# Designing a nanobody against a cupin domain protein

The target is a cupin domain-containing protein from Alphaproteobacteria: MPEPEARLFPPSRGVPNNPSLPVLIYKAALPADPKAMEEHIGANGWECRWRNGIYDFHHFHSTAHEALGIARGTARVRLGGEEGAEFALGPGDVLVLPAGPGHKKIAGSADFLVVGAYPPGQDYEIEKPNSATLNLSLQAIAKVPLPESDPVGGTQGALTRLWKG

The starting nanobody, numbered sequentially along its chain: QVQLVETGGGLVQAGGSLRLSCAASGSTFSRYNMGWFRQAPGKEREFVATIDRIDGSTYYADSVKGRFTISRDNGKNMVYLQMHSLKPEDTAIYYCAAARHRPSYLERYWDYWGQGTQVTVSS

Predicted starting complex, target first:
Amino acid sequence: MPEPEARLFPPSRGVPNNPSLPVLIYKAALPADPKAMEEHIGANGWECRWRNGIYDFHHFHSTAHEALGIARGTARVRLGGEEGAEFALGPGDVLVLPAGPGHKKIAGSADFLVVGAYPPGQDYEIEKPNSATLNLSLQAIAKVPLPESDPVGGTQGALTRLWKG
Amino acid sequence: QVQLVETGGGLVQAGGSLRLSCAASGSTFSRYNMGWFRQAPGKEREFVATIDRIDGSTYYADSVKGRFTISRDNGKNMVYLQMHSLKPEDTAIYYCAAARHRPSYLERYWDYWGQGTQVTVSS
């Protein structure tokens, strides 16, 4: 069973982050191939919806949990707002973001390719840091249902232990 | 609501080029991610190309990468598919599509569709 790094990010400078649920970072845990990666994540009950990159501005999603699988290439990303932490991502890595944590790409290879996936029925918007709406975002984040399985490890994966309040 | 109308299809010899256009009317065009799909006879509709509304990033099916280019002109409410080095297997009805969320290679995540334009590539 792959075991992720778990990082908790409290609210920071207009980014709600998630004060209760950690970001999970799996290193080289899935096949570095978009089709195979989507088959694995999909078998674990998460809906794979797009293939693209990570935007180069800080953003978050207050209404959905998100899994970002790195199918090709490399990137450096900042998680948890501008005062958060920088992480290096490579092929086969998976970021599992609860609703709330800010993320942006600092730099990446030309072939950087990400599979984006979400729990069934959860819908997202691209939200930018905003101190005026921070409390509303935190309220929305608290209402997002926990998924029944980890996109990497399934019903026995680390998410099912780490995302229980 | 947005309406999408494709033009520019036709008959072309293998190795040739075509440029497809998609005119959008109705709702604000810049709020939509845009894409092209195609359907060959007897096959499922398949992803061709997408362009992200926020950063202009593009994504292509492996079968067309390096030969096709998607672009958009928000001032004219137009999306284009420039096709080069056309092959008989590119023969299909080409559809323009629009979506509010990140552009997907999966047709079910697209909100609006054009009626399609036929491209036929002879050998």

Nothing here was measured in a lab; every structure and every effect on binding is a model's prediction.

## CDR3 and the target's strand around Trp50

With Ser104→Trp/Tyr105→Val applied to the nanobody, predicted binding fell far below that of the starting design, our first incumbent. Ser104 had hydrogen-bonded to the backbone of the target's Arg49, while Tyr105 had packed against its Glu38, Trp50 and Arg51 and hydrogen-bonded to Glu38. Tryptophan leaned on Arg51 instead, and valine, short and without a hydroxyl, found no steady partner.

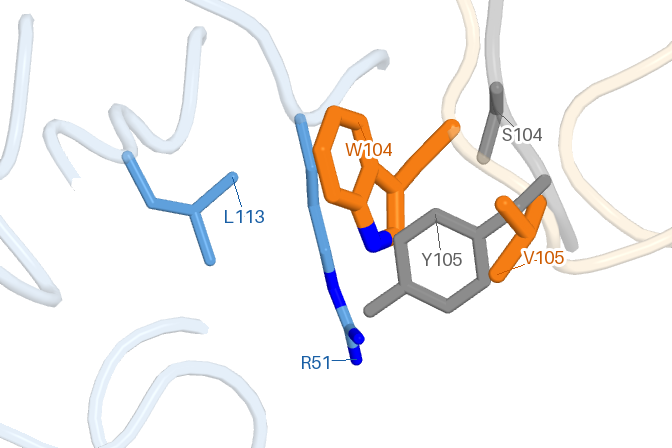
Ser104→Trp/Tyr105→Val near the target's Arg51 and Leu113, with the old binder laid onto the new pose; old side chains are gray, new ones orange and target residues blue. In every panel, a dashed line is a polar contact in that particular model; only those that persist from model to model count as bonds in the text.

Here's the deal with Arg102→Tyr/Tyr105→Leu: it was predicted to bind far worse than the incumbent. Arg102 had packed against the target's Trp50, Asn52, Tyr55 and Tyr124, hydrogen-bonding to Tyr55, Tyr124 and the backbone of Gly53. Tyrosine touched only Asp123 and Tyr124. Leu105 still lay against Trp50 and Arg51 but lost Glu38, and new contacts elsewhere in CDR3 apparently couldn't compensate.

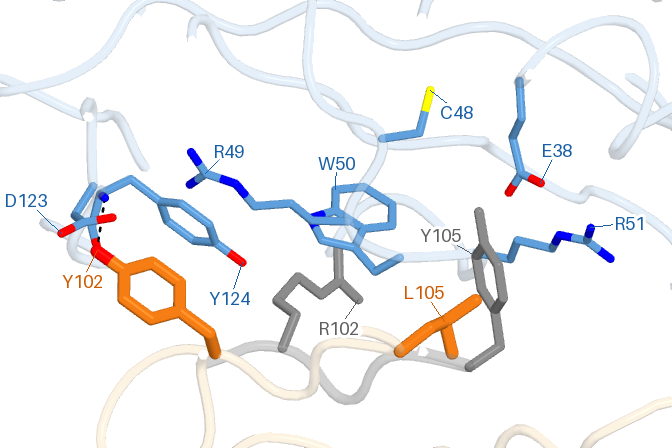
Arg102→Tyr/Tyr105→Leu with the target's Glu38, Cys48 through Arg51, Asp123 and Tyr124.

## CDR2, CDR3 and the target's Tyr55 and Tyr124 loops

The Asp52→Thr/Ser104→Gly mutant, built from the incumbent, came out as much the weaker predicted binder. The nanobody's Asp52 had packed against and hydrogen-bonded to the target's Tyr55, a good pairing of carboxylate and phenol. The mutant couldn't be placed reliably on the target, so there were no new contacts to read, though removing Asp52's charge and Ser104's hydroxyl together may have cost too much.

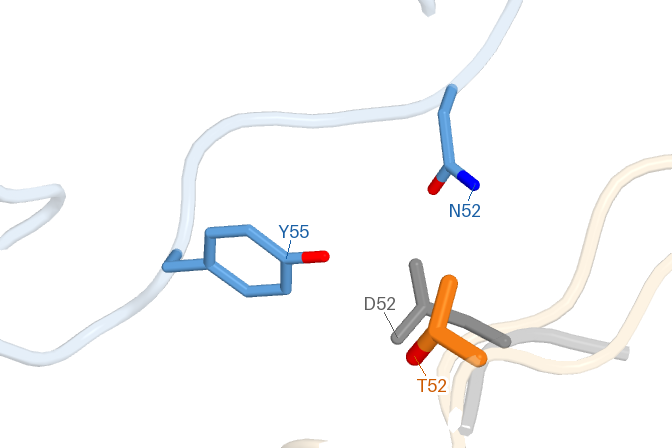
Asp52→Thr beside the target's Asn52 and Tyr55.

With Arg102→Lys/Tyr109→Gly in place, modelled binding was reduced. Lysine kept much of arginine's footprint, including the bond to the backbone of the target's Gly53, but lost Tyr124 and the hydrogen bond to Tyr55. Tyr109 had rested against the target's Arg49, where an aromatic ring suits the flat, charged end of the side chain. Glycine offered nothing in its place.

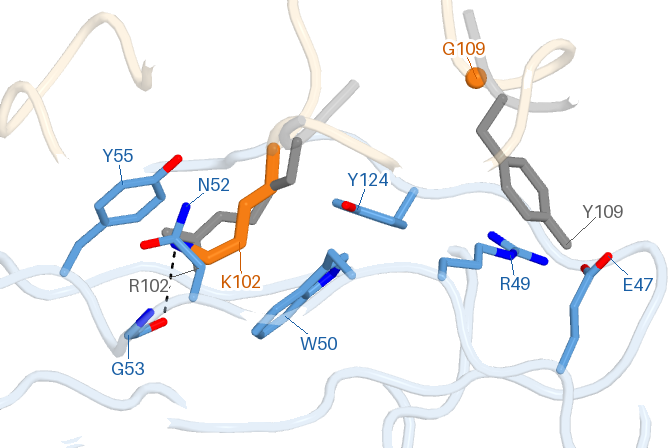
Arg102→Lys/Tyr109→Gly among the target's Glu47, Arg49, Trp50, Asn52, Gly53, Tyr55 and Tyr124.

As for His101→Arg/Ser104→Tyr, the prediction was that it bound worse. His101 had packed on the target's Tyr124 and hydrogen-bonded to its backbone; arginine traded that for a salt bridge with Asp123. Tyr104 spread over Cys48, Arg49 and Trp50, but the nanobody's Arg102 stopped packing on Tyr124 and its Tyr105 left Trp50. The newcomers seem to have gained contacts at their neighbours' expense.

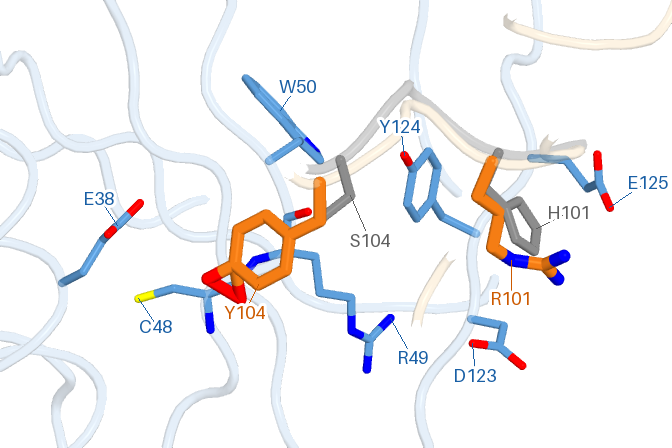
His101→Arg/Ser104→Tyr with the target's Glu38, Cys48 through Trp50, and Asp123 through Glu125.

## The nanobody's Tyr109, Asp52 and Arg102

Next came Pro103→Leu/Tyr109→Asn, which was computed to be weaker than the incumbent. Proline had only grazed the target, and the bulkier leucine did little more. Asparagine gave up Tyr109's packing on the target's Arg49. Arg102, though unchanged, also lost its packing on the target's Asn52 and its hydrogen bond to Tyr55, suggesting that the loop had shifted.

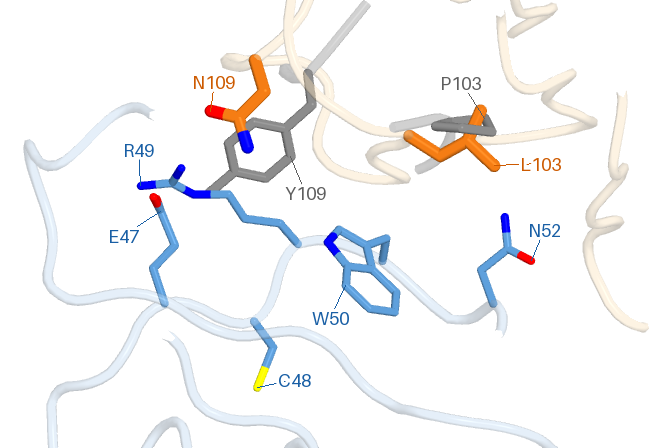
Pro103→Leu/Tyr109→Asn near the target's Glu47 through Trp50 and Asn52.

With Asp52→Gly/Tyr109→Ser applied, expected binding dropped sharply. Glycine had none of Asp52's hold on the target's Tyr55, and serine only brushed Arg49. Arg102 again lost Asn52 and its bond to Tyr55, while the nanobody's Tyr59 came off the target's Leu113. Shrinking side chains in both CDR2 and CDR3 probably loosened both sides of the interface.

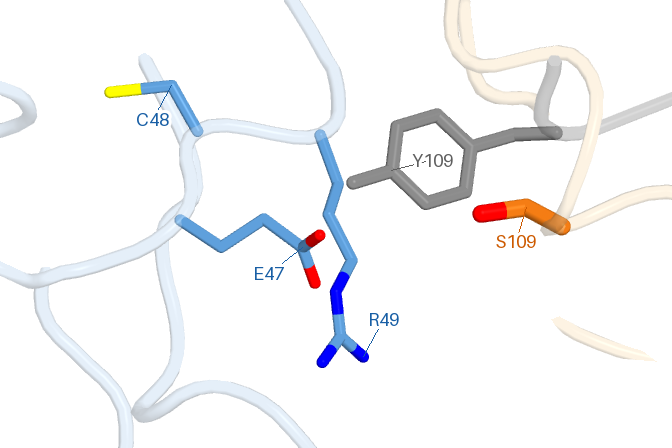
Tyr109→Ser beside the target's Glu47, Cys48 and Arg49.

The story with Asp52→Glu/Arg102→Lys was that it bound about as well as the incumbent in the model, so the incumbent stayed. Glutamate kept the carboxylate on the target's Tyr55 and added a hydrogen bond to its Asn52. Lysine merely packed against Trp50 and Tyr124. Both swaps preserved charge, and the gain in CDR2 may have offset the loss in CDR3.

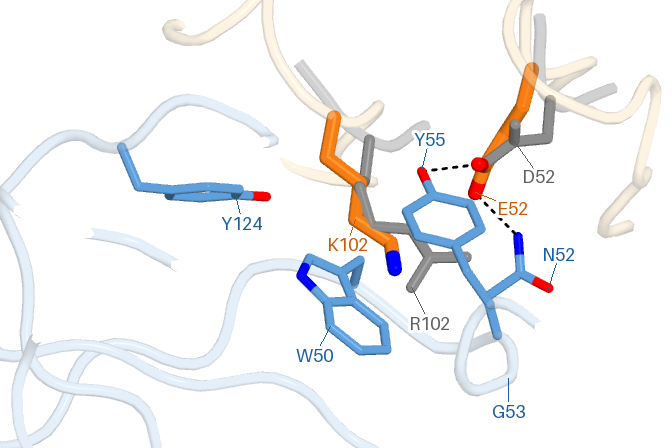
Asp52→Glu/Arg102→Lys with the target's Trp50, Asn52, Gly53, Tyr55 and Tyr124.

The Arg102→Met/Ser104→Arg mutant was by far the weaker predicted binder next to the incumbent. The model settled on no trustworthy arrangement, so any explanation rests on chemistry alone. Methionine is long but lacks arginine's charge and side-chain hydrogen-bond donors, and Arg104 would put a bulky positive group near the target's own Arg49 and Arg51.

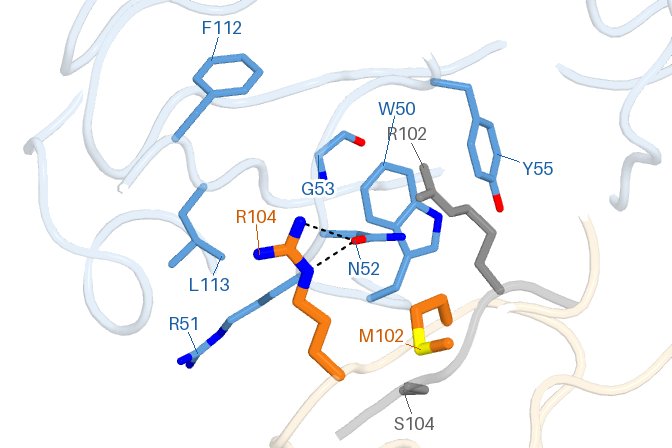
Arg102→Met/Ser104→Arg near the target's Trp50 through Gly53, Tyr55, Phe112 and Leu113.

## CDR2's hydrophobic patch and the middle of CDR3

Under Ile54→Val/Tyr109→Asp, predicted binding was greatly reduced. The nanobody's Ile54, in CDR2, had sat on a hydrophobic patch formed by the target's Tyr55, Phe57 and Ile126. Valine, a carbon shorter, no longer reached Ile126. Aspartate might look like a natural partner for the target's Arg49, but it hardly touched it and formed no salt bridge.

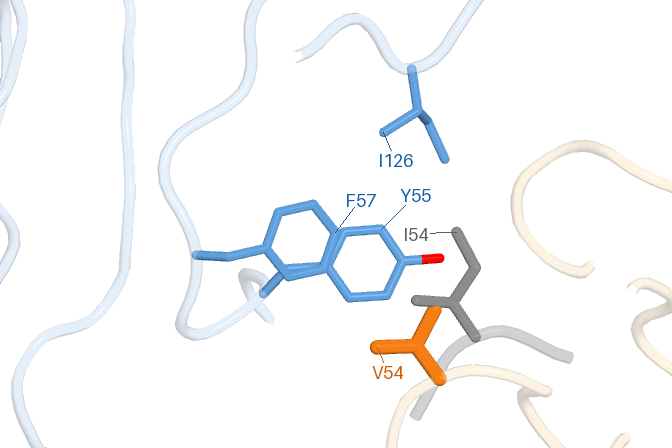
Ile54→Val against the target's Tyr55, Phe57 and Ile126.

Here's how Arg100→Ile/Tyr105→Arg went: it was modelled as binding far worse. No dependable pose emerged. Arg100 had only skimmed the target's Glu125, whereas Tyr105 had been deeply involved, which makes the latter the likelier loss. Arginine there could in principle pair with the target's Glu38, but it would also face the positive Arg51.

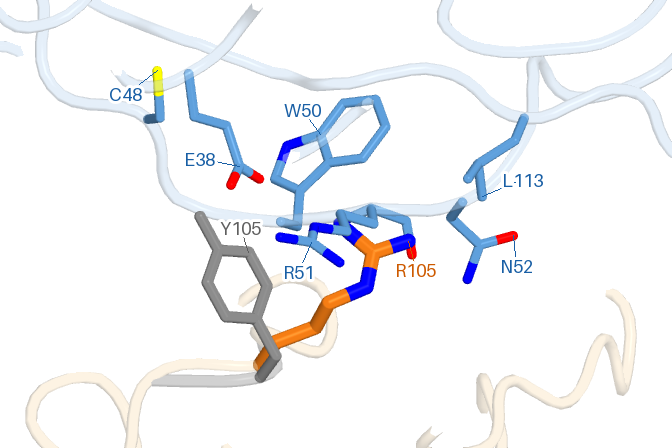
Tyr105→Arg, laid onto the earlier design's pose, near the target's Glu38, Cys48, Trp50, Arg51, Asn52 and Leu113.

Built from the incumbent, Ser57→Gly/Ser104→Gly was the weaker binder by prediction. The nanobody's Ser57 had hydrogen-bonded to the target's Asn52, and Ser104 to the backbone of Arg49. The glycines made neither bond and may also have left the loops floppier. Arg108 and Tyr109 picked up bonds to the target's Glu47, apparently not enough to make up the difference.

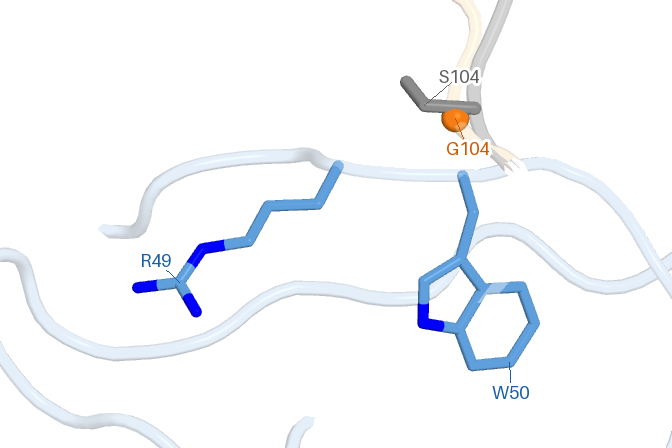
Ser104→Gly beside the target's Arg49 and Trp50.

With Ile54→Tyr/Pro103→Ser applied, predicted binding was enhanced, and this mutant became the incumbent. Tyr54 touched the same target residues as isoleucine had (Tyr55, Phe57 and Ile126), but with a broad ring that plausibly suited the aromatic patch better. Ser103, like proline, made only glancing contact. Further along CDR3, Leu106 packed on the target's Arg49, Arg108 formed a salt bridge with Glu47, and Tyr109 hydrogen-bonded to Glu47. Removing the rigid proline may have let the loop settle, though the two mutations can't be credited separately.

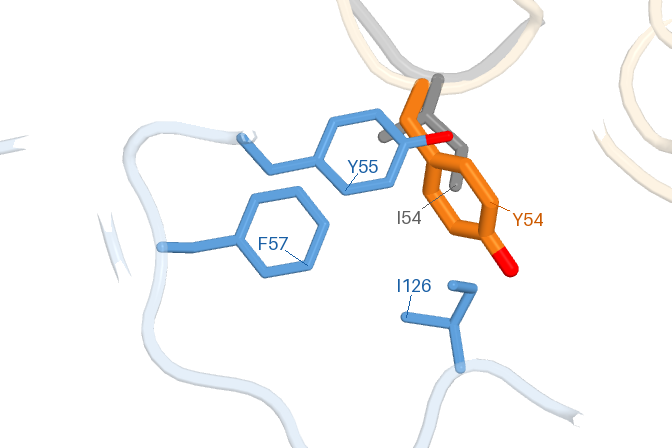
Ile54→Tyr against the target's Tyr55, Phe57 and Ile126.

The verdict on Ser103→Gly/Arg108→Lys, made on that new incumbent, was that it bound better in the model, so it took over with Tyr54 carried along. The contacts didn't explain this. Gly103 barely met the target's Trp50, and Lys108 gave up the salt bridge with Glu47 without finding another partner. Perhaps glycine eased the loop's backbone, but that is a guess.

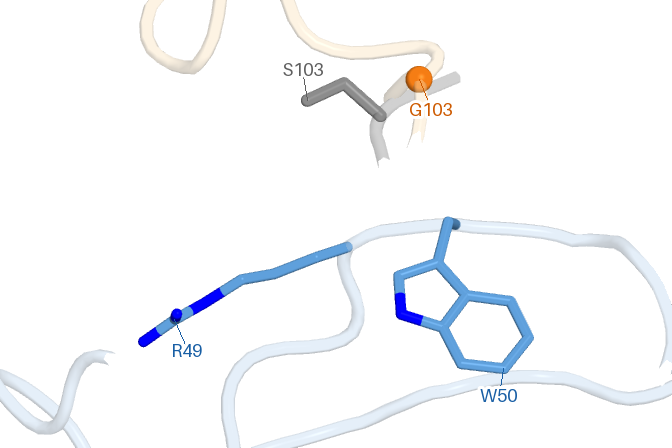
Ser103→Gly near the target's Arg49 and Trp50.

## CDR3 along the target's Glu47 to Arg51

Against the updated incumbent, Ser104→Asn/Tyr105→Asp was much the weaker predicted binder. Asparagine kept the hydrogen bond to the backbone of the target's Arg49 and added packing on Trp50. By now, though, Tyr105 had been packing against Glu38, Arg49, Trp50 and Arg51, and hydrogen-bonding to Glu38 and the backbone of Cys48. Aspartate exchanged all that for a salt bridge with Arg51, probably a poor trade.

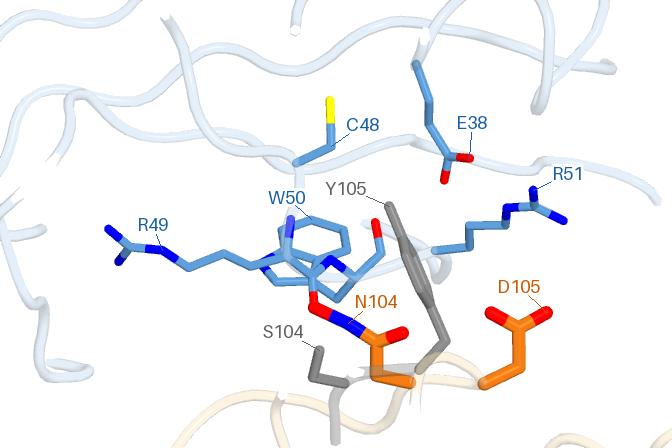
Ser104→Asn/Tyr105→Asp with the target's Glu38 and Cys48 through Arg51.

With His101→Met/Ser104→Glu introduced, computed binding fell steeply. In the incumbent, His101 hydrogen-bonded to the target's Asp123 and the backbone of Tyr124; methionine kept the packing but neither bond. Glu104 made new contacts with Trp50 and Arg51, yet Arg102 lost its bond to the target's Tyr124 and Tyr105 its bond to Cys48. Once more, a larger residue at 104 came with disturbed neighbours.

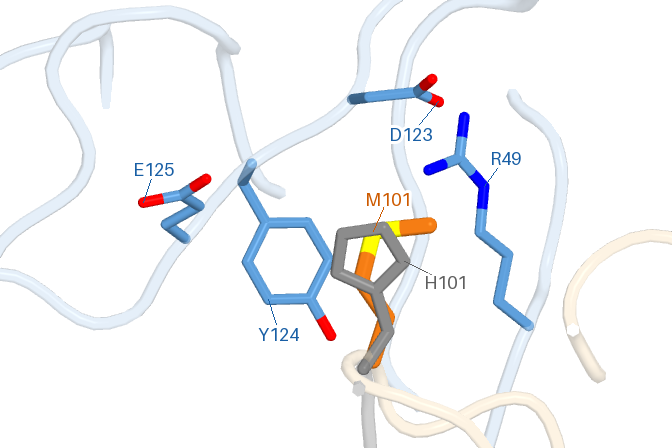
His101→Met near the target's Arg49, Asp123, Tyr124 and Glu125.

The deal with Ser57→Leu/Ser104→Ile was that it was expected to bind far worse. The model couldn't position it with any confidence. Both serines had been hydrogen-bonding to the target, at Asn52 and the backbone of Arg49, and larger, greasy side chains presumably crowded those polar sites without satisfying them.

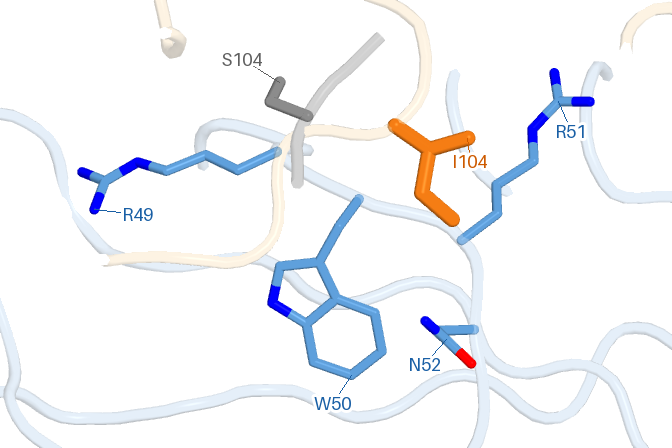
Ser104→Ile near the target's Arg49, Trp50, Arg51 and Asn52.

The Leu106→Ala/Tyr109→Asp mutant, also built from the incumbent, was predicted to be far weaker. Leu106 had only brushed the target's Cys48, so alanine gave up little directly. Tyr109, however, had packed on Arg49 and hydrogen-bonded to both it and Glu47. Aspartate again scarcely touched Arg49, perhaps too short and repelled by Glu47, and Tyr105 lost its bond to the target's Cys48 backbone.

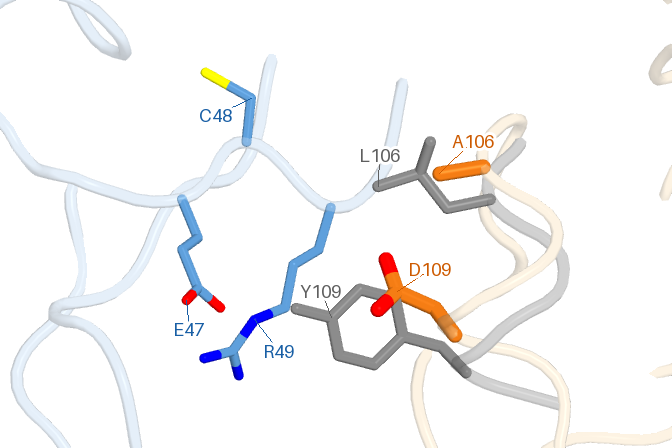
Leu106→Ala/Tyr109→Asp beside the target's Glu47, Cys48 and Arg49.

## What this target wants

The best design carried Ile54→Tyr/Pro103→Gly/Arg108→Lys. It had a confidently modelled interface and was predicted to bind far better than the starting nanobody.

Its sequence: QVQLVETGGGLVQAGGSLRLSCAASGSTFSRYNMGWFRQAPGKEREFVATIDRYDGSTYYADSVKGRFTISRDNGKNMVYLQMHSLKPEDTAIYYCAAARHRGSYLEKYWDYWGQGTQVTVSS

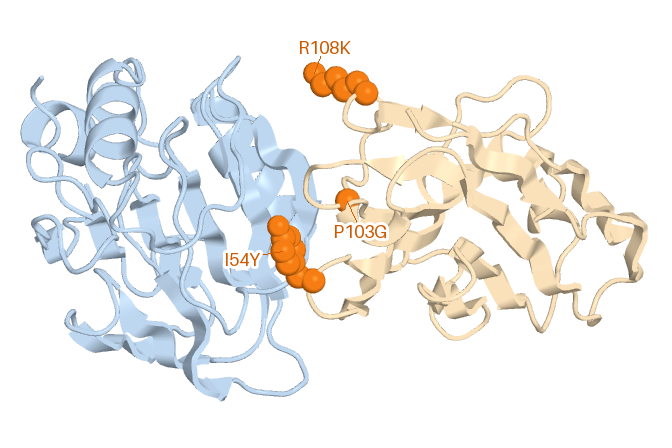
The whole final complex, with the target in pale blue, the binder in pale orange and side chains that differ from the start as orange spheres.

Mutations always came in pairs, so preferences at single positions are inferences. In CDR3, the predictions favor tyrosines at 105 and 109, whose rings cover the target's Arg49 to Arg51 stretch while reaching Glu38 and Glu47 with hydrogen bonds. They favor a small, polar serine at 104 against the strand's backbone, and histidine at 101 for the target's Asp123 and Tyr124. Position 102 seems to need a long, positive side chain spanning Trp50 to Tyr124: arginine, though lysine held level alongside Glu52. Position 103 did best when small and flexible, and 108 didn't need its salt bridge.

In CDR2, the predictions favor a carboxylate at 52 for the target's Tyr55, serine at 57 for its Asn52, and a large ring at 54 over Tyr55, Phe57 and Ile126. The nanobody's Asp55 and Tyr59 also touched the target but were never varied.

The predictions argue against enlarging Ser104, cutting hydrogen-bonding side chains down to glycine or swapping them for greasy ones, and replacing either CDR3 tyrosine with a charged residue just because an opposite charge sits nearby.